The target is 3-dehydroquinate dehydratase from Carnobacterium, an enzyme of the shikimate pathway to aromatic amino acids.

Target sequence: MKIVIINGPNLNFLGTREPEIYGTQTLEEIESKIQKYAETQEVDCSFFQSNSEGELIDRIQQAHMDKADGIVLNPAAYTHYSYAIHDAVKSIMIPTVEVHLSAIHARESFRKESVIASACIGQISGFGPTGYLLAIHALKEVIK

The site is built from loops and short stretches of helix. One side offers Pro9, Asn10, Phe13, Leu14 and Asn51. The middle holds Ala76, Ala77, His80, Tyr81 and His100, and the segment from Arg107 to Arg111 presents two positive charges and the ring of Phe110.

The binder is a nanobody, with three variable loops (CDRs) on a framework.

Starting sequence: EVQLVESGGGLVQAGGSLRLSCVASGITLELAEMAWYRQPPGNERDWVATIVGDLTDYADSVKGRFTVSRDNAKNTLYLQMNSLEPEDTATYYCWDYDLDIWGQGTLVTVSS

Predicted complex (target, then binder):
Amino acid sequence: MKIVIINGPNLNFLGTREPEIYGTQTLEEIESKIQKYAETQEVDCSFFQSNSEGELIDRIQQAHMDKADGIVLNPAAYTHYSYAIHDAVKSIMIPTVEVHLSAIHARESFRKESVIASACIGQISGFGPTGYLLAIHALKEVIK
Amino acid sequence: EVQLVESGGGLVQAGGSLRLSCVASGITLELAEMAWYRQPPGNERDWVATIVGDLTDYADSVKGRFTVSRDNAKNTLYLQMNSLEPEDTATYYCWDYDLDIWGQGTLVTVSS
Repeated sequence: MKIVIINGPNLNFLGTREPEIYGTQTLEEIESKIQKYAETQEVDCSFFQSNSEGELIDRIQQAHMDKADGIVLNPAAYTHYSYAIHDAVKSIMIPTVEVHLSAIHARESFRKESVIASACIGQISGFGPTGYLLAIHALKEVIK
Repeated sequence: EVQLVESGGGLVQAGGSLRLSCVASGITLELAEMAWYRQPPGNERDWVATIVGDLTDYADSVKGRFTVSRDNAKNTLYLQMNSLEPEDTATYYCWDYDLDIWGQGTLVTVSS
């Protein structure tokens, strides 16, 4: 089973030096945790991060060409306005779970909503890095 | 490394104006979902304003008085606060939604 983990803008800076904070995880540390969990689930994961909308779209389309079984997508700021990413996810017909580290469902106005979510099979928010592990589990249940 | 540093707080009389700044390092604010929050003394943090891409929104209590904006060349987020009232007294924070990172805050005190 092949799952692609795709992270949007600025997520490459997760956990990089906060003057007074312990326990904040880097993207590399999060990816290592995901990889370890994926191995226990017999899942082959690949990772991609970009600040470019076009590169994110290209990677989503490449998942189709690579015959990936699932996608875990954290679109970052593009969540609220990138209809292009929405259309890319919808067009390839690969089961996709949208992930956010922080909770979005109790937010104000347009921040409660994702323009990408309707192309995804589900959305997980508010569980920090664990959300990626939950998304892999959800994909594994759906793809069976 | 990622840091958010607020500045521009201070003491101001009711009806006055202040502009708060949030200087970001280690991220590109143009690509970020950013918000201003405030914490009145002895109270919880309250949402003030959000900016992402070209989208902005405001809490009802500040609509028409506060404006959020961003200078991409300086990688700086602003909050222009006009017609200030004593109930606007709070520590003001900028926040990055996707990274869950807060600044240290800047104190605004509005005297009657």

Numbering runs sequentially along each chain, without an antibody scheme. Every structure and binding outcome described here is computed, not measured. Each mutant is made from, and compared with, the best design so far, called the template. Mutated residues belong to the binder, and the partners they touch belong to the target.

## Mutant 1: positions 27, 32 and 101

Ile27Val and Ala32Glu in CDR1 accompany Ile101Tyr in CDR3. Ile27 packs against Phe13, while Ala32 grazes Asn10 and Ala77, and Ile101 grazes Glu18. Predicted affinity falls, and the starting design remains the template. The mutant has no reliable modelled pose, so contacts cannot identify the cause.

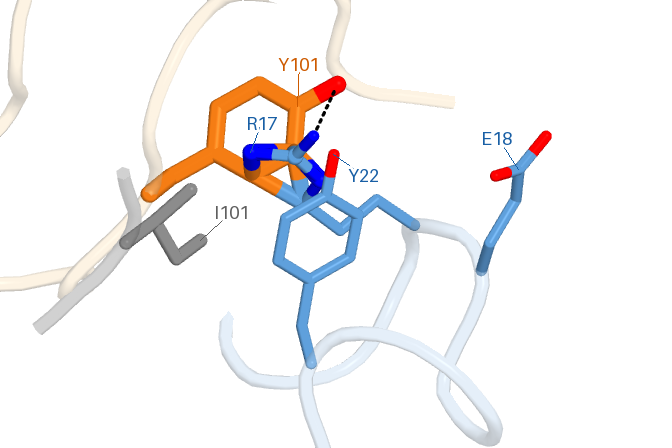
Ile101Tyr near target Arg17, Glu18 and Tyr22, with the old side chain gray, the new one orange and target residues blue. Only one of the repeated predictions is pictured each time, with dashes for its possible hydrogen bonds; a bond that most other predictions lack is treated as absent in the text.

## Mutant 2: positions 27 and 97

Ile27Val shortens the side chain against Phe13, and Tyr97Thr removes a CDR3 ring lying against Ser102 and Arg107. The pair is predicted to be harmless but brings no gain, and is not kept. The pose is again uncertain, though neither original side chain seems essential at this stage.

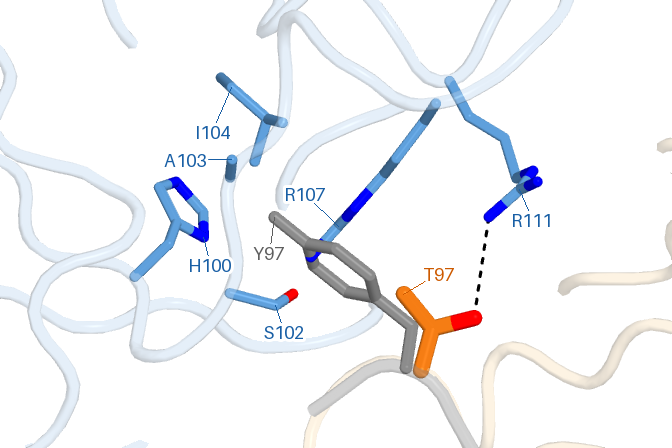
Tyr97Thr near target Ser102, Arg107 and Arg111.

## Mutant 3: position 33

Glu33Asp shortens a CDR1 acid that hydrogen-bonds to His80 and forms a salt bridge with Arg111. Predicted affinity hardly moves, and the template stands. The charge is conserved, but without a dependable pose it is unclear whether those bonds survive.

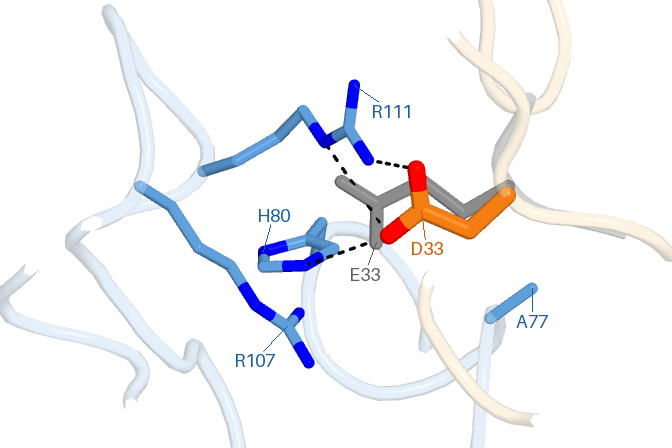
Glu33Asp near target His80, Arg107 and Arg111.

## Mutant 4: position 31

Leu31Ile moves the branch point of a CDR1 side chain resting on Asn51. The change is predicted to be neutral, so leucine stays. Isoleucine reaches Pro9 and Asn10 as well as Asn51, suggesting that either isomer fits and that extra contacts need not add stability.

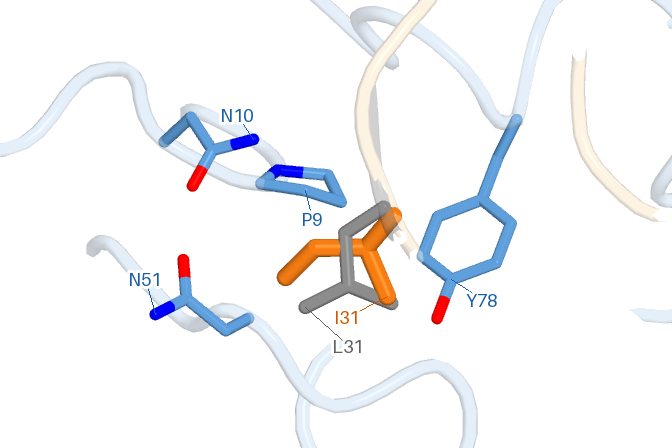
Leu31Ile beside target Pro9, Asn10 and Asn51.

## Mutant 5: position 99

Leu99Tyr replaces a CDR3 residue nestled against Leu11 and Leu14. This mutation is expected to hurt binding and is dropped. No clear pose emerges, but a larger ring with a polar tip plausibly suits this hydrophobic patch less well than leucine.

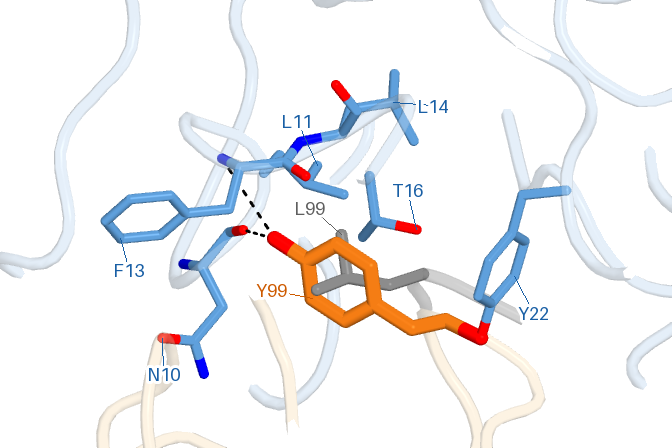
Leu99Tyr near target Leu11, Phe13 and Leu14.

## Mutant 6: positions 97 and 98

Tyr97Gly removes the ring against Ser102 and Arg107. Asp98Tyr replaces an acid that touches Ala76 and hydrogen-bonds to the Ala77 backbone. Predicted affinity rises, and this mutant becomes the template.

Gly97 makes a backbone hydrogen bond to Arg107. Tyr98 lies against Ala76, Ala77, His80, His100 and Arg107, and hydrogen-bonds to His80 and the Ala76 backbone. Binder Glu33 loses its His80 bond, while binder Tyr37 and Thr50 gain bonds to Arg111. Tyrosine probably fills the middle of the site better, perhaps with room provided by glycine, but neither mutation is tested alone.

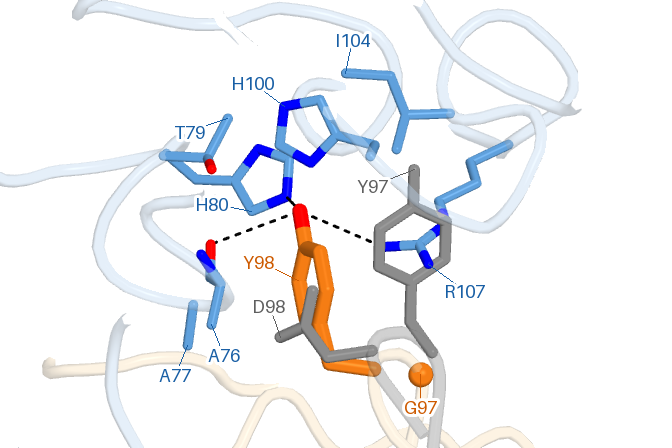
Asp98Tyr and Tyr97Gly among target Ala76, Ala77, His80, His100 and Arg107.

## Mutant 7: positions 28 and 50

Thr28Gln alters a CDR1 residue that now only brushes Asn10. Thr50Ile, in CDR2, replaces one that lies against Arg111 and hydrogen-bonds to it. Predicted affinity falls sharply, and both are discarded. The pose is unresolved. Isoleucine cannot make threonine's side-chain hydrogen bond, but glutamine may share the blame.

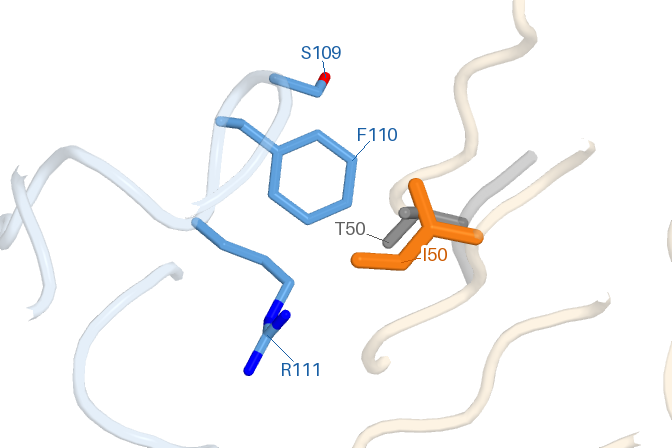
Thr50Ile near target Ser109, Phe110 and Arg111.

## Mutant 8: position 28

Thr28Ile changes the same lightly engaged neighbor of Asn10, this time alone. It is predicted to be helpful and joins the template. Ile28 packs against Asn51 and makes a backbone hydrogen bond to Asn10. Its larger branched side chain may seat the loop more snugly.

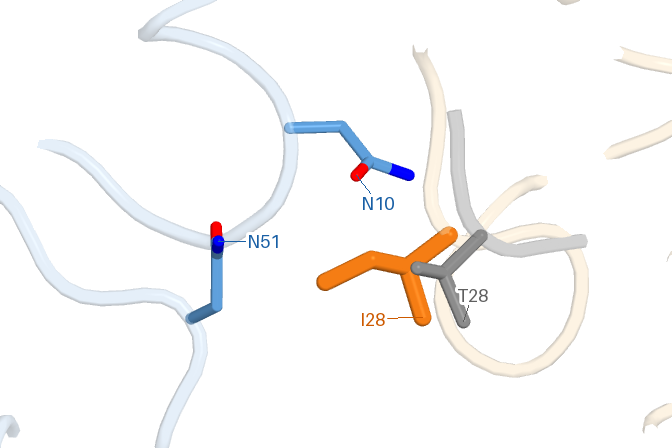
Thr28Ile beside target Asn10 and Asn51.

## Mutant 9: position 97

Gly97Asp adds an acid where the backbone bonds to Arg107. The mutation is predicted to be very harmful, and glycine is retained. Asp97 forms salt bridges with Arg107 and Arg111, but binder Tyr98 loses packing against His80 as binder Glu33 regains its bond there. Two acids near the same arginines may repel each other and unsettle the ring.

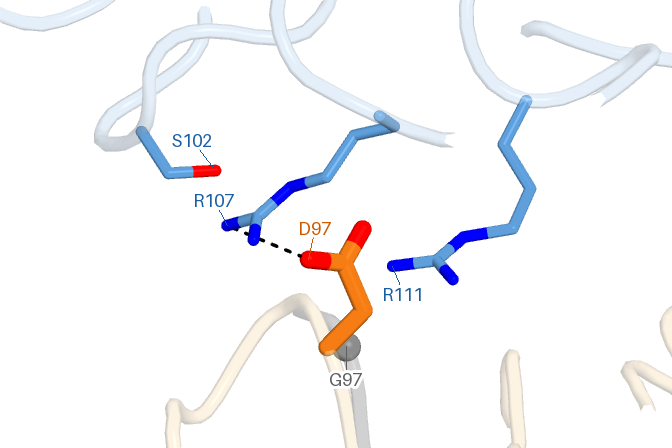
Gly97Asp near target Ser102, Arg107 and Arg111.

## Mutant 10: positions 50, 56 and 100

Thr50Asn replaces the hydrogen-bonding partner of Arg111. Thr56Ile in CDR2 and Asp100Leu in CDR3 change residues that only skim Phe110 and Tyr22, respectively. Together they are expected to help binding, and all three enter the template.

Asn50 packs against Phe110 and Arg111, Leu100 meets Ser102, and Ile56 remains peripheral. Binder Val52 also gains contact with His80. Better packing, or one fewer acid, could explain the gain, but the contributions cannot be separated.

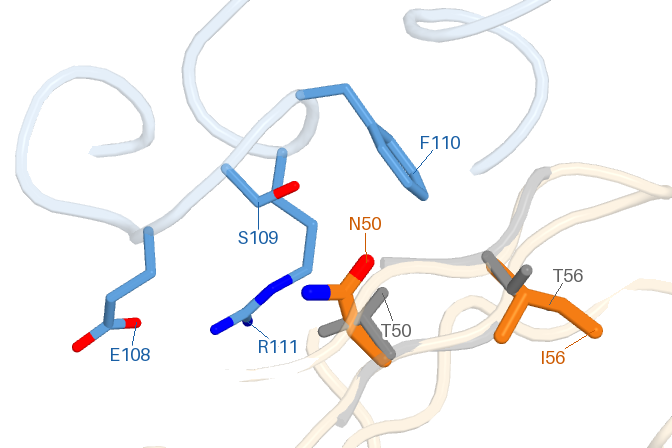
Thr50Asn and Thr56Ile near target Ser109, Phe110 and Arg111.

## Mutant 11: positions 31, 50 and 56

Leu31Tyr enlarges a residue against Pro9 and Asn51, Asn50Glu adds charge beside Phe110 and Arg111, and Ile56Leu alters a marginal neighbor of Phe110. Predicted affinity falls steeply, so the template is unchanged.

Tyr31 and Leu56 keep the same partners, and Glu50 adds a hydrogen bond to Ser109 and a salt bridge with Arg111. However, binder Ile28 leaves Asn51 and binder Val52 leaves His80. Bulk at 31 or another acid near Arg111 may disturb the fit.

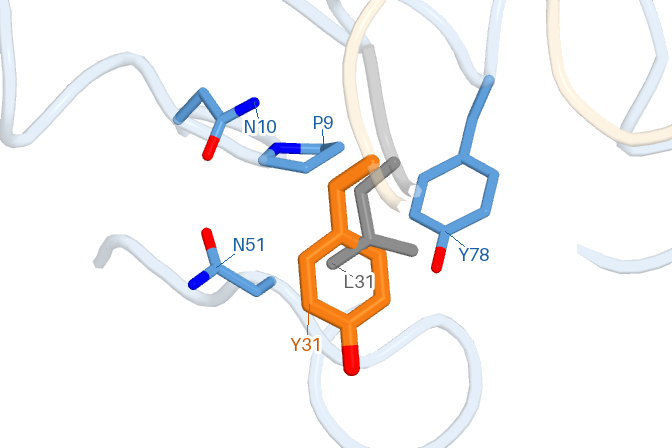
Leu31Tyr beside target Pro9, Asn10 and Asn51.

## Mutant 12: positions 50, 55 and 97

Asn50Leu and Leu55Val change two CDR2 residues against Phe110, the first also touching Arg111. Gly97Glu adds an acid at the backbone contact with Arg107. The combination is expected to hurt binding badly and is set aside.

Leu50 and Val55 keep their partners, while Glu97 pairs with both arginines and hydrogen-bonds to Ser102. Binder Tyr98 loses His100, and framework residues Tyr37 and Trp47 lose contacts with target Glu108 and Ser109. Crowded acids are again a possible cause, although the other mutations may contribute.

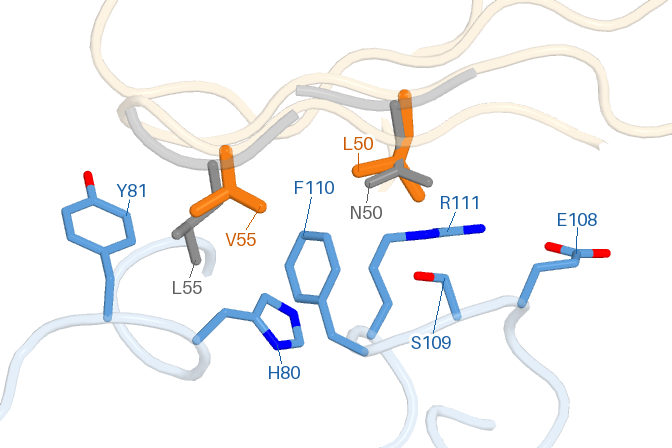
Asn50Leu and Leu55Val near target Tyr81, Phe110 and Arg111.

## Mutant 13: position 97

Gly97Asp returns, now on the template containing Asn50, Ile56 and Leu100, where glycine still bonds to Arg107. Predicted affinity falls, and the mutation is not adopted. Asp97 keeps the backbone bond and forms a salt bridge with Arg111, but binder Leu100 loses Ser102. Binder Glu33 again bonds to His80, consistent with the two acids forcing a rearrangement.

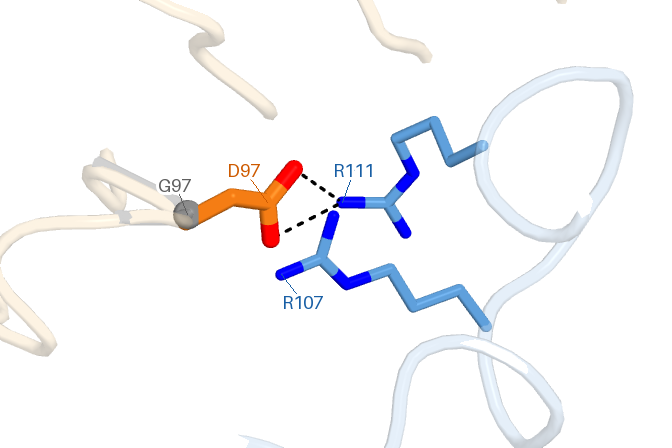
Gly97Asp beside target Arg107 and Arg111.

## Mutant 14: positions 33 and 97

Glu33Ser removes an acid that now forms salt bridges with Arg107 and Arg111, while Gly97Asp adds one at the backbone contact with Arg107. This time predicted affinity rises, and the pair is carried forward.

Ser33 rests against Ala77, and Asp97 takes over both salt bridges. Binder Asn50 gains a hydrogen bond to Arg111, and binder Tyr98 gains bonds to Arg107 and the Ala76 backbone. Only Glu33Ser separates this mutant from the previous one, so the value of Asp97 depends on position 33. The arginines appear to prefer one well-placed acid to two competing ones.

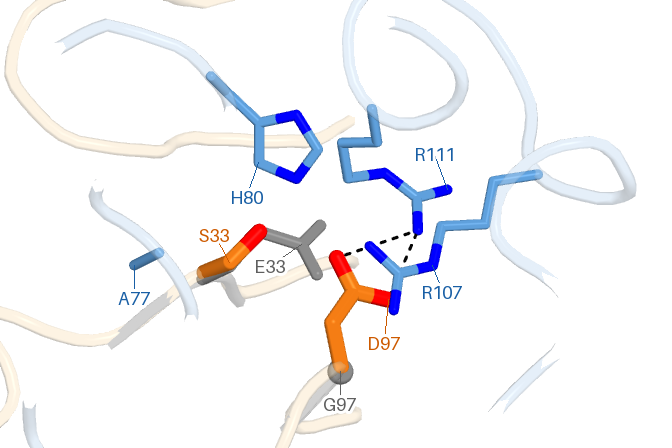
Glu33Ser and Gly97Asp near target Ala77, His80, Arg107 and Arg111.

## Mutant 15: positions 27 and 57

Ile27Lys puts a charge in light contact with Asn10 and Phe13. Asp57Val replaces a CDR2 residue that hydrogen-bonds to Ser109 and lies against Phe110. A large fall in affinity is predicted, and neither is kept. No trustworthy pose is available. Valine cannot supply the side-chain bond to Ser109, but lysine could also be responsible.

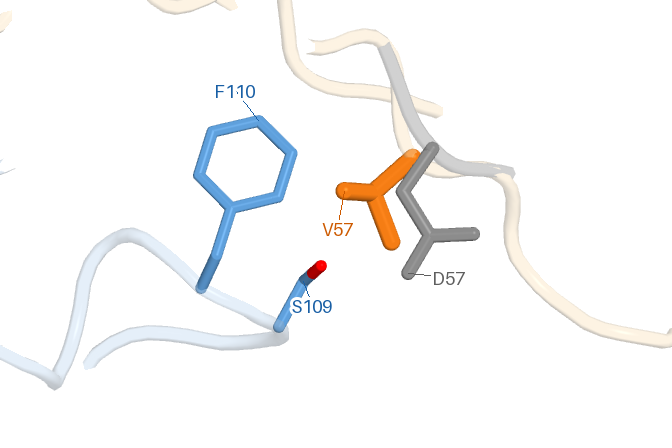
Asp57Val near target Ser109 and Phe110, with the mutant laid onto the template's pose.

## Mutant 16: position 55

Leu55Tyr introduces a ring where leucine touches Phe110. It is predicted to be harmless, without improving on the template, so leucine remains. Tyr55 reaches Tyr81 as well, but binder Tyr98 loses packing against His80, which may offset the gain.

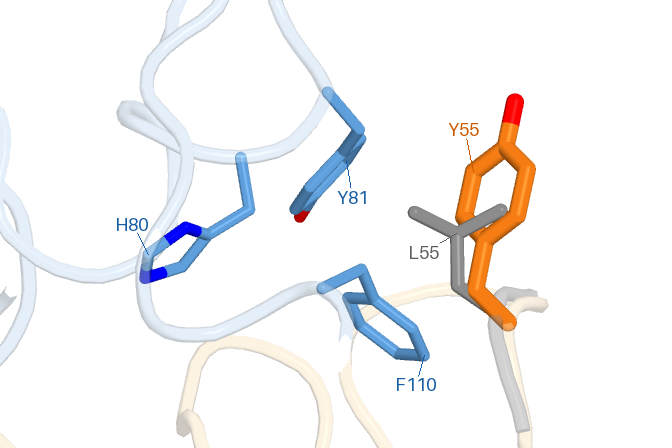
Leu55Tyr near target His80, Tyr81 and Phe110.

## Mutant 17: positions 50 and 55

Asn50Thr changes a residue that touches Phe110 and hydrogen-bonds to Arg111, and Leu55Phe changes another neighbor of Phe110. Predicted affinity holds level, and the template stays. Thr50 preserves asparagine's contacts, while Phe55 adds Tyr81. Position 50 seems to accept either small polar residue, and position 55 to tolerate a ring.

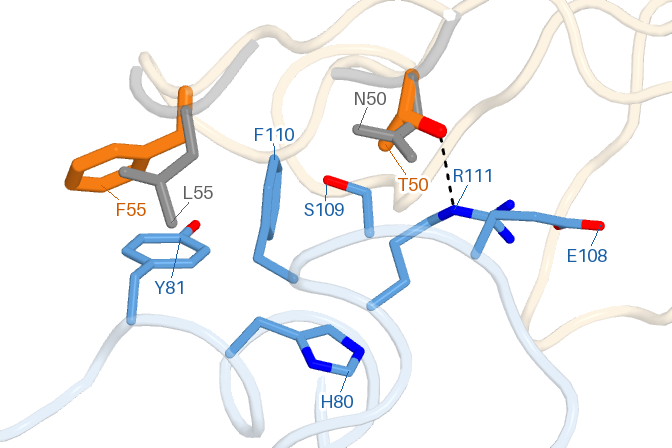
Asn50Thr and Leu55Phe near target Tyr81, Phe110 and Arg111.

## Mutant 18: position 33

Ser33Tyr greatly enlarges the residue against Ala77. The mutation is predicted to be strongly harmful, and serine is kept. Tyr33 packs against His80 and both arginines, and hydrogen-bonds to Ser109 and the Arg111 backbone. Yet binder Tyr37 loses its bonds to Glu108 and Arg111, and binder Asn50 leaves Phe110. The ring probably wedges into an already occupied space.

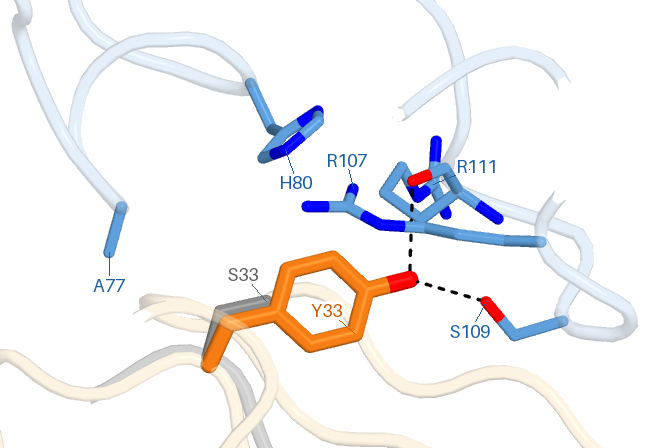
Ser33Tyr among target His80, Arg107, Ser109 and Arg111.

## What the target asks of a binder

The best design overall is mutant 14, with a confidently modelled interface and a predicted affinity far above that of the start. It carries Thr28Ile, Glu33Ser, Thr50Asn, Thr56Ile, Tyr97Asp, Asp98Tyr and Asp100Leu.

Final sequence: EVQLVESGGGLVQAGGSLRLSCVASGIILELASMAWYRQPPGNERDWVANIVGDLIDYADSVKGRFTVSRDNAKNTLYLQMNSLEPEDTATYYCWDDYLLIWGQGTLVTVSS

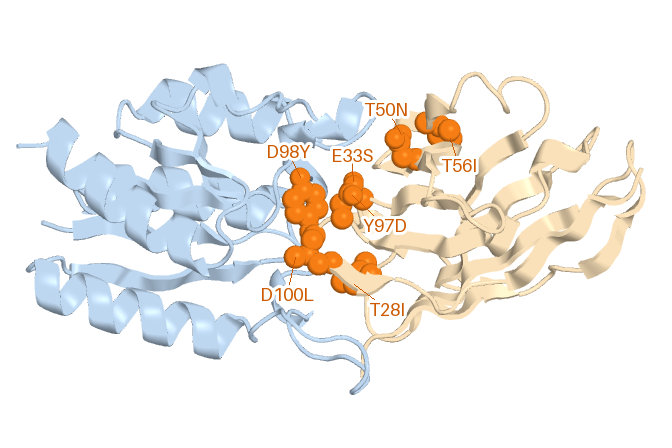
The final complex, with the target pale blue, the binder pale orange and side chains that differ from the start as orange spheres.

The predictions favor tyrosine at binder position 98, packed and hydrogen-bonded among target Ala76, Ala77, His80 and His100. Target Arg107 and Arg111 are best met by binder Asp97, provided it is paired with a small, neutral residue such as serine at 33.

Around target Glu108 to Arg111, the favored binder has asparagine or threonine at 50, hydrophobic residues at 52 and 55, and the original Tyr37, Trp47 and Asp57. On the other side, the predictions favor aliphatic side chains: Ile28 and Leu31 against target Asn51, and Leu99 against target Phe13 and Leu14.

They disfavor acids at both 33 and 97, and tyrosine at 33 or 99. Large hydrophobic or acidic residues at 50 are also suspect, though tested only in combinations. An added salt bridge or ring is expected to help only when the neighboring side chains can accommodate it.